# Antibody Fv recognition of a FeoA-like protein

The target is a ferrous iron transporter FeoA-like domain-containing protein from Bacillaceae.

Target sequence: MVLADLKQGEKATIKDLSSLNQLVKTRLMNLGIYLGSEVNVKTKMPLGGPCVVECNGQRIGIRLHEANSIRVEKK

Starting Fv, with each chain numbered sequentially: VH: EVQLVESGGGLVQPGGSLRLSCAASGFTFSVDAMNWVRQAPGKGLEWVGQILSKRNKYTTHYAESVKGRFTISRDDSKNSLYLQMNSLKTEDTAVYYCARDDEDLFKYLGYWGQGTTVTVSS VL: DIVMTQTPLSLSVTPGQPASISCKSSQSLQLDPGTFELNWVLQKPGQSPQRLIYEASNRDSGVPDRFSGSGSGTDFTLKISRVEAEDVGVYYCMQSWVGYTFGQGTKLEIK

Co-folded model of the target and the binder:
Amino acid sequence: MVLADLKQGEKATIKDLSSLNQLVKTRLMNLGIYLGSEVNVKTKMPLGGPCVVECNGQRIGIRLHEANSIRVEKK
Amino acid sequence: EVQLVESGGGLVQPGGSLRLSCAASGFTFSVDAMNWVRQAPGKGLEWVGQILSKRNKYTTHYAESVKGRFTISRDDSKNSLYLQMNSLKTEDTAVYYCARDDEDLFKYLGYWGQGTTVTVSS
Amino acid sequence: DIVMTQTPLSLSVTPGQPASISCKSSQSLQLDPGTFELNWVLQKPGQSPQRLIYEASNRDSGVPDRFSGSGSGTDFTLKISRVEAEDVGVYYCMQSWVGYTFGQGTKLEIK
């Protein structure tokens, strides 16, 4: 499943980031998000807005098309 | 070279319908989100709506002012974007632009067409 | 809906002088501490709009370095260090956080 499939309050582990372009991968890595990271979906914004996740105590907006390209395993 | 060419504008009476087209070339149309943005005479820009790529399930989003009256569609095999406008009002009079989002580079509304004019008048 | 408010709504600038345009959003546009969903668009007279700045501060390809964007959260600024005749037109800020909404526009003229 992809990160965009998660509902508010659900947790998952990042399984694959290979479909993201390098700029996005670099941004996520600098924020502490990489393979094996656990994320908690806090808010899903309307109108194609970002998915707001919590990872390592930080809230991070992940753009919808990025979230559709991040493979995850639910809790 | 990225090109977006709108067509189908014209004069229509209130309550009427009109279908706009946008022909795309110079990029891989199927992987990008596409938008309609309009500009009333002498006024600012107003986003009308978008249709996402196939990867994003062709999801559509609309500004509240057009929701229920306008429908955005795309045909990736023809590199074409469409706007079906129904129940037209005089306040829908505007130049309509199609605009491309580069979803992989988060460059929203990065490329615009020349626009096509819609006039809704008695 | 996120409301975008620009000030001033018009500017008249002597060539070679600086110009500054403020844009405020009704909600934070912060995606993360270094990333903001704020864009600047220019519409020159008789032309289609063109994007100048994305993510608050990144110039699009071909945009001269006299244009700079800054700001964070809800408060953003576009600066032109030295206005040239070709810079005339209407400048819009645009949020790309939830849907897209534009500011009212700032008309830049040469005096």

All structures and effects on binding described here are computed, not measured.

Mutant 1. Following heavy-chain F106L and light-chain L31D, the antibody is predicted to bind far less tightly than the starting design. Originally, F106 rests against target V24 and R63, and the light-chain leucine against target P50, G61 and R63. The mutant cannot be placed reliably. Burying a carboxylate may be costly, but either mutation could be responsible.

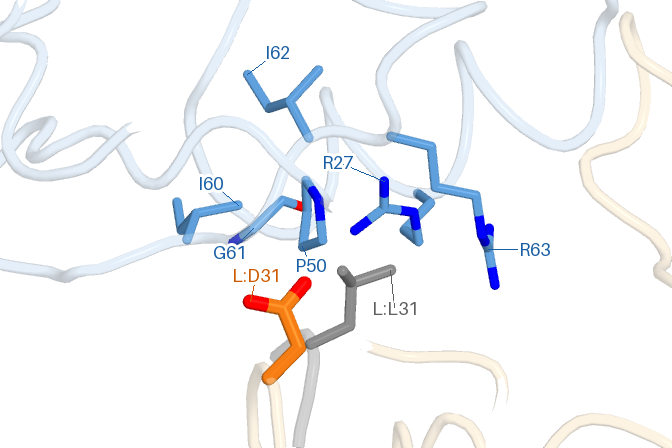
Light-chain L31D is overlaid on the earlier pose near target P50, G61 and R63, with the old side chain gray, the new one orange and target residues blue. Throughout, dashed lines are the polar contacts of just the one model drawn; the description keeps to bonds found in a majority of the models.

Mutant 2. In the light-chain E37D variant, predicted recognition of the target is essentially intact. Both acids form a salt bridge with target R63, suggesting that a shorter reach is tolerated. The running best keeps E37.

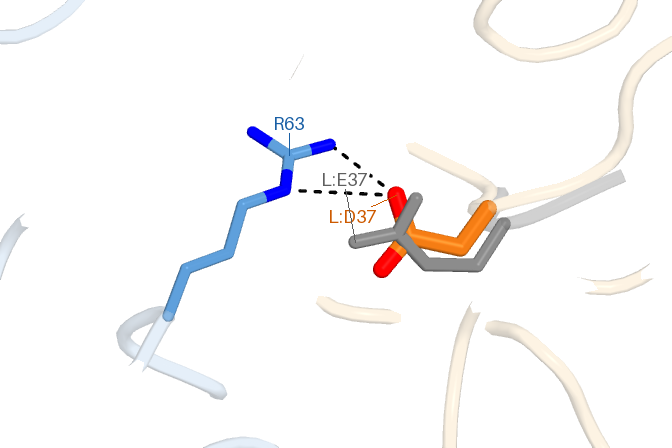
Light-chain E37D is shown with target R63.

Mutant 3. For light-chain D32S, modelled binding improves. Aspartate pairs with target R27 and touches target L31. Serine keeps the latter contact, adds target I60 and hydrogen-bonds to the target G61 backbone. Light-chain E55 now pairs with R27 and heavy-chain F106 lies against it, perhaps offsetting the lost salt bridge. This becomes the running best.

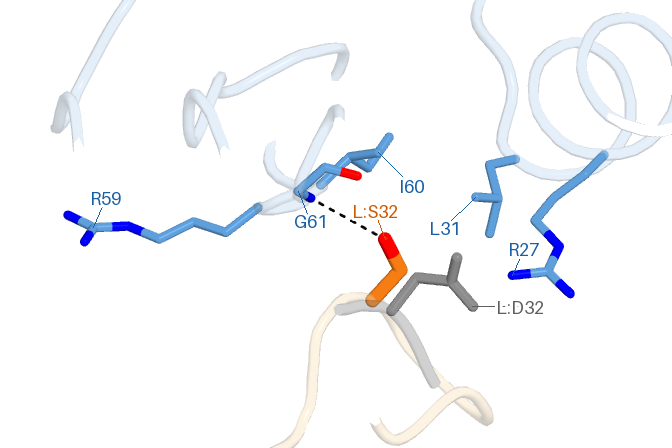
Light-chain D32S is shown with target R27, L31, I60 and G61.

Mutant 4. Following heavy-chain N56Q and light-chain T35W, the antibody is expected to bind far less tightly. Glutamine adds target N68 to the existing H65 contact, and tryptophan presses against target R27, which threonine only grazes. However, light-chain S32 loses its bond to target G61 and light-chain E55 its bridge to target R63, losses that may outweigh the added packing.

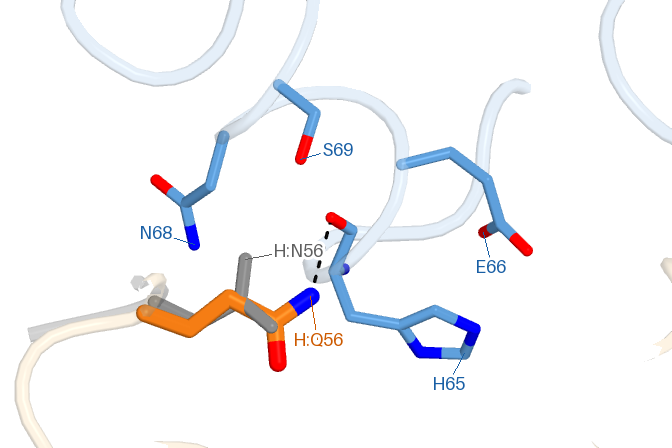
Heavy-chain N56Q is shown with target H65 and N68.

Mutant 5. With light-chain L31F, V98G and G99P, predicted recognition is far poorer. In the running best, light-chain L31 and G99 pair backbone to backbone with target G61 and L47, respectively, while V98 covers target M45, P46 and L47. No reliable complex emerges for the mutant. Glycine removes a packing side chain and proline a backbone donor, but the three effects cannot be separated.

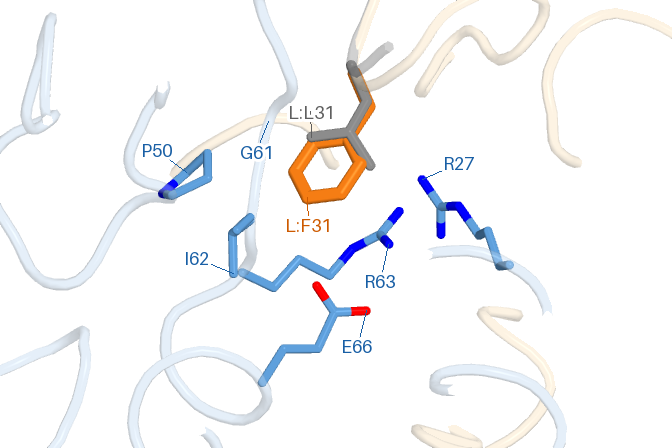
Light-chain L31F is shown with target P50, G61 and R63.

Mutant 6. For heavy-chain N56S, computed binding deteriorates. Serine trades contact with target H65 for packing and a hydrogen bond at N68. The cost may lie elsewhere: heavy-chain F106 leaves target V24 and R63, and heavy-chain Y108 loses its hydrogen bond to R63.

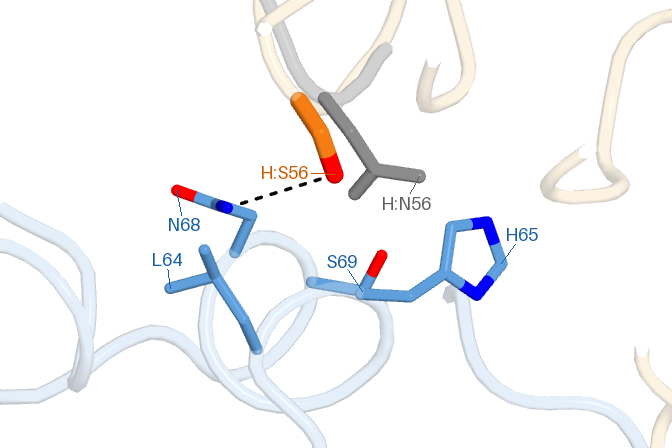
Heavy-chain N56S is shown with target H65 and N68.

Mutant 7. Following heavy-chain D104G and light-chain L31P, the antibody is predicted to bind far less tightly. Glycine removes the side chain that hydrogen-bonds to target N21, and proline may disrupt the leucine's backbone pairing with target G61. Without a dependable model of the complex, both explanations remain tentative.

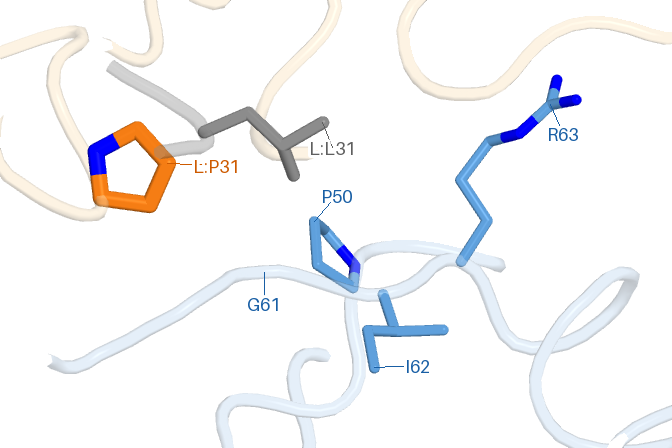
Light-chain L31P is shown with target P50, G61 and R63.

Mutant 8. With light-chain S32P and T35S, modelled recognition is far poorer. Proline merely brushes target R59 and I60, giving up serine's packing and its bond to target G61, while position 35 loses its faint touch on target R27. Light-chain L31 also loses its backbone bond to G61, suggesting a distorted loop.

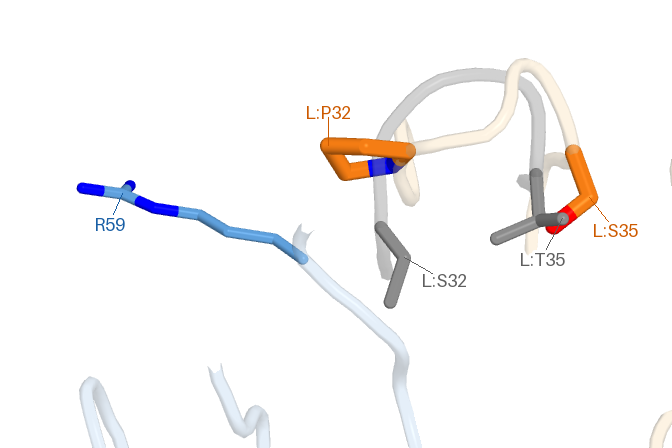
Light-chain S32P and T35S are shown with target R59, the old binder overlaid on the new pose.

Mutant 9. For heavy-chain N56G with light-chain S32W, predicted binding improves. Tryptophan retains the hydrogen bond to the target G61 backbone and extends packing from target L31 and I60 to V24, R27, L28 and I62. Glycine only skims target L64, H65 and N68, and several contacts with target R63 lapse. An indole plausibly suits its largely nonpolar surroundings, although neither mutation is tested alone. Both enter the running best.

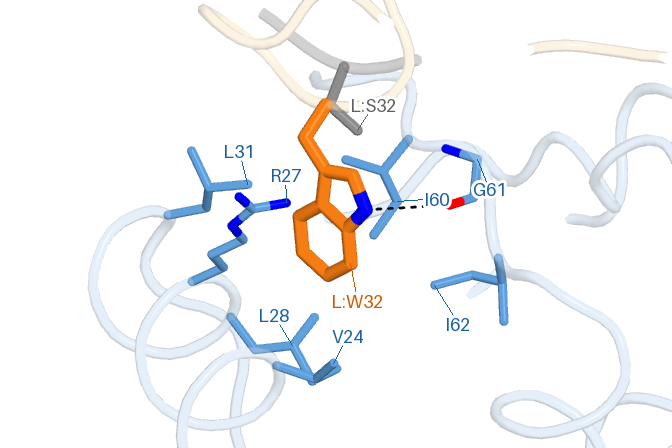
Light-chain S32W is shown with target V24, R27, L28, L31, I60, G61 and I62.

Mutant 10. Following heavy-chain R55Q and D104T, the antibody is expected to bind less tightly. Glutamine preserves arginine's contacts with target H65 and N68 and adds a hydrogen bond to S69. Threonine lacks aspartate's hydrogen bonds to target N21 and H65, and light-chain W32 slips off target I62. These losses may explain the pair's effect.

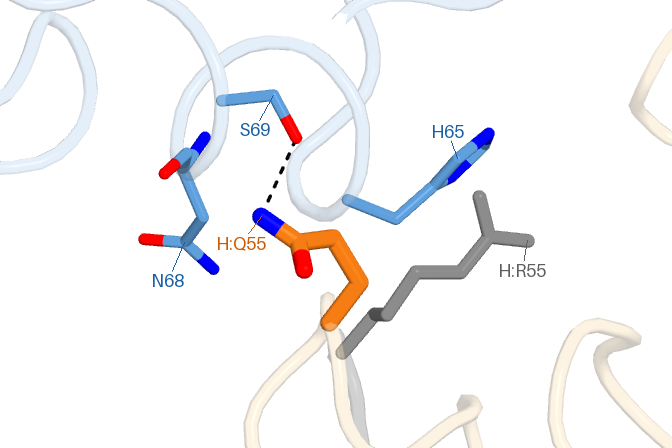
Heavy-chain R55Q is shown with target H65, N68 and S69.

Mutant 11. In the light-chain L31Q variant, computed recognition is poorer. Glutamine keeps leucine's contacts and adds hydrogen bonds to target G61 and R63, but light-chain W32 and W97 lose theirs to the same residues. The amide may simply compete for partners already satisfied, while costing more to bury.

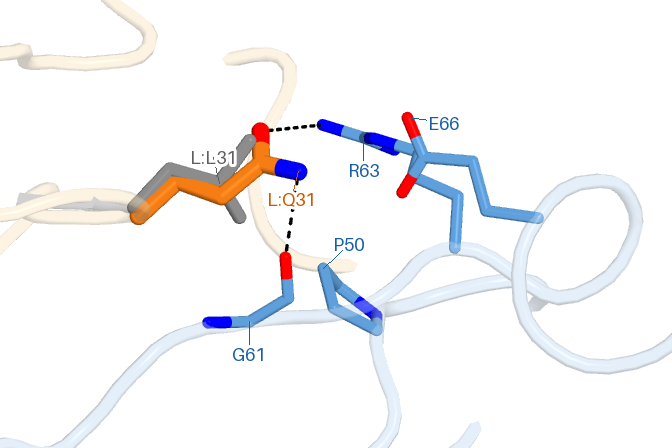
Light-chain L31Q is shown with target P50, G61 and R63.

Mutant 12. For heavy-chain D104I, modelled binding deteriorates sharply. Aspartate hydrogen-bonds to both target N21 and H65, whereas isoleucine offers only a backbone bond to N21. Light-chain W32 again loses target I62. A hydrocarbon side chain appears ill suited to this polar site.

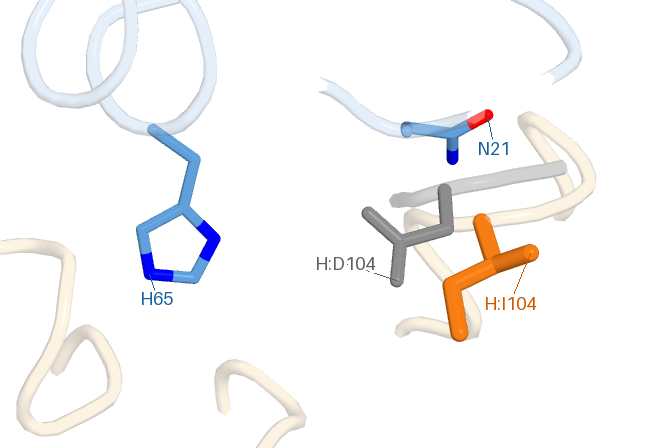
Heavy-chain D104I is shown with target N21 and H65.

Mutant 13. Following heavy-chain D104Y, the antibody is predicted to bind far less tightly. Tyrosine lies against target N21 but reproduces neither hydrogen bond, and light-chain W32 parts from target I62. Bulk seems a poor substitute for a compact carboxylate.

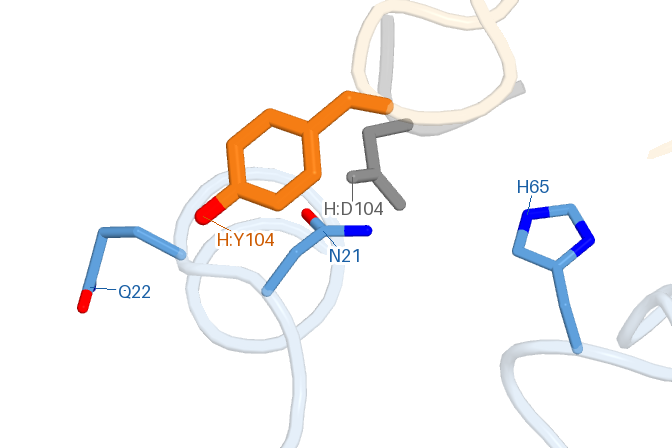
Heavy-chain D104Y is shown with target N21, Q22 and H65.

Mutant 14. With heavy-chain L105T and K107R and light-chain W97F, predicted recognition is better. Position 105 still only grazes target L23, and 107 still has no stable partner. Phenylalanine gives up target V52 but keeps M45, P50 and the backbone bond to R63. Light-chain V98 gains packing on target M45 and P46, and heavy-chain K57 on target N68. The contacts do not single out a cause. All three mutations join the running best.

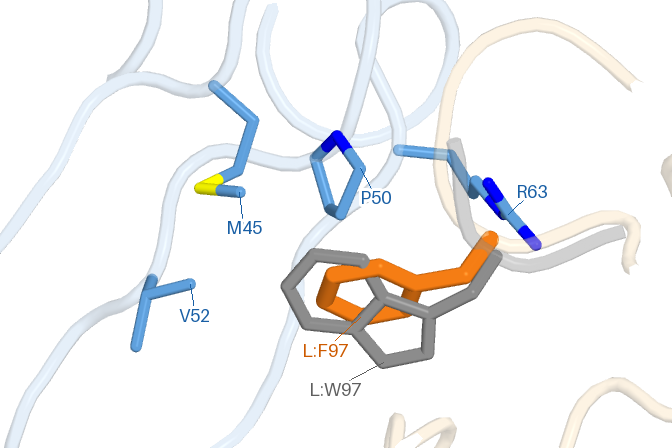
Light-chain W97F is shown with target M45, P50, V52 and R63.

Mutant 15. For heavy-chain Y108L with light-chain E37D, computed binding deteriorates sharply. Aspartate maintains the salt bridge to target R63, but leucine cannot supply tyrosine's hydrogen bond to it. Since E37D alone is about neutral, albeit in an earlier background, Y108L is the likelier cause.

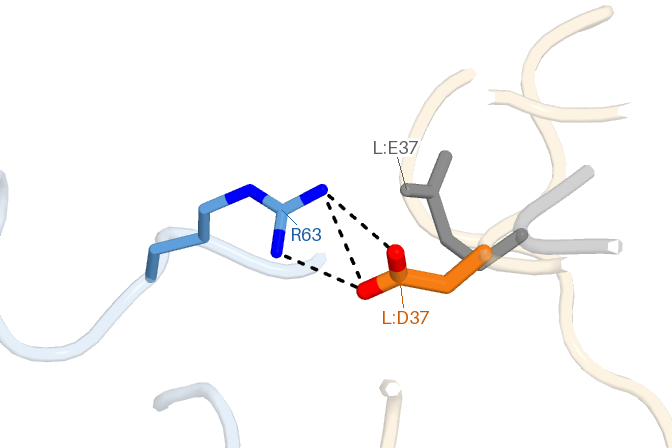
Light-chain E37D is shown with target R63.

Mutant 16. Following light-chain W32Q and P33L, the antibody is expected to bind less tightly. Glutamine keeps the hydrogen bond to target G61, but of tryptophan's packing partners only target L31 remains. Leucine loses proline's hold on target L31 and I60. The shrunken nonpolar contact probably accounts for the decline.

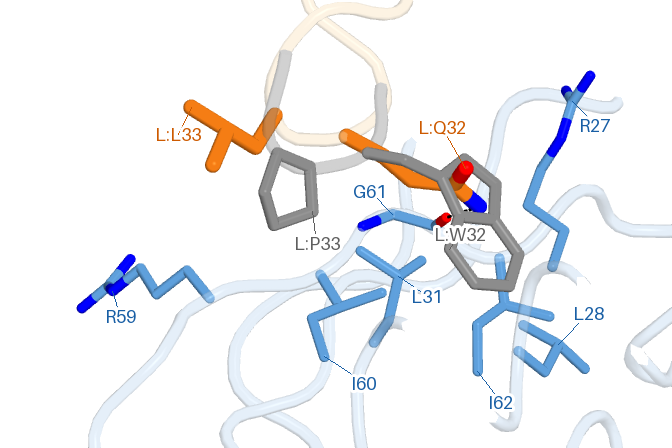
Light-chain W32Q and P33L are shown with target L28, L31, I60, G61 and I62.

Mutant 17. With heavy-chain E103F and T105R and light-chain T35R, modelled recognition is far poorer. Phenylalanine contacts target R63 and H65 but forfeits glutamate's hydrogen bond to H65, while position 105 stays marginal at target L23. Light-chain R35 brings a positive charge against target R27. Repulsion and the missing bond may both contribute.

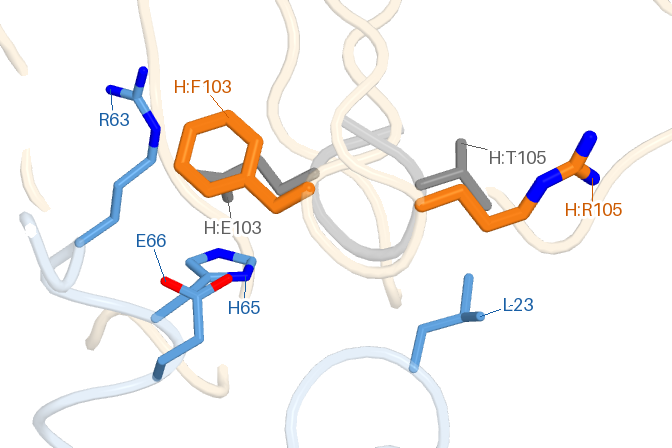
Heavy-chain E103F and T105R are shown with target L23, R63 and H65.

The overall best is mutant 14, predicted to bind far better than the starting design, with a confidently modelled interface. It carries heavy-chain N56G, L105T and K107R, and light-chain D32W (by way of serine) and W97F.

Final sequence: VH: EVQLVESGGGLVQPGGSLRLSCAASGFTFSVDAMNWVRQAPGKGLEWVGQILSKRGKYTTHYAESVKGRFTISRDDSKNSLYLQMNSLKTEDTAVYYCARDDEDTFRYLGYWGQGTTVTVSS VL: DIVMTQTPLSLSVTPGQPASISCKSSQSLQLWPGTFELNWVLQKPGQSPQRLIYEASNRDSGVPDRFSGSGSGTDFTLKISRVEAEDVGVYYCMQSFVGYTFGQGTKLEIK

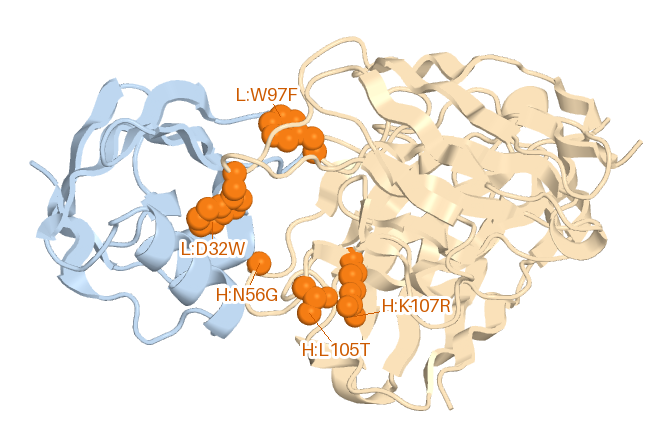
The final complex is shown with the target pale blue, the antibody pale orange and side chains that differ from the start as orange spheres.

The predictions favor a binder that covers the target's nonpolar surfaces while satisfying the backbone of G61. In the light chain, this means leucine at 31 and, judging from combined mutations, tryptophan at 32 and proline at 33 against the patch around target L31 and I60. Light-chain F97 and V98 supply aromatic and aliphatic cover for the target loop from M45 to P50.

At the polar sites, the predictions favor surrounding target R63 with either acid at light-chain 37 and a hydrogen-bonding tyrosine at heavy-chain 108. Aspartate at heavy-chain 104, facing target N21, is preferred to every replacement tried. The best design also keeps heavy-chain E103 at target H65, heavy-chain F106 against target L23, V24 and R27, and light-chain E55 paired with R27.

The predictions disfavor polar replacements at light-chain 31 and bulky hydrophobic ones at heavy-chain 104. Combined mutations also caution against proline at light-chain 31 or 32, and large or positive side chains at light-chain 35. A new hydrogen bond appears to offer little when established contacts are lost along with it.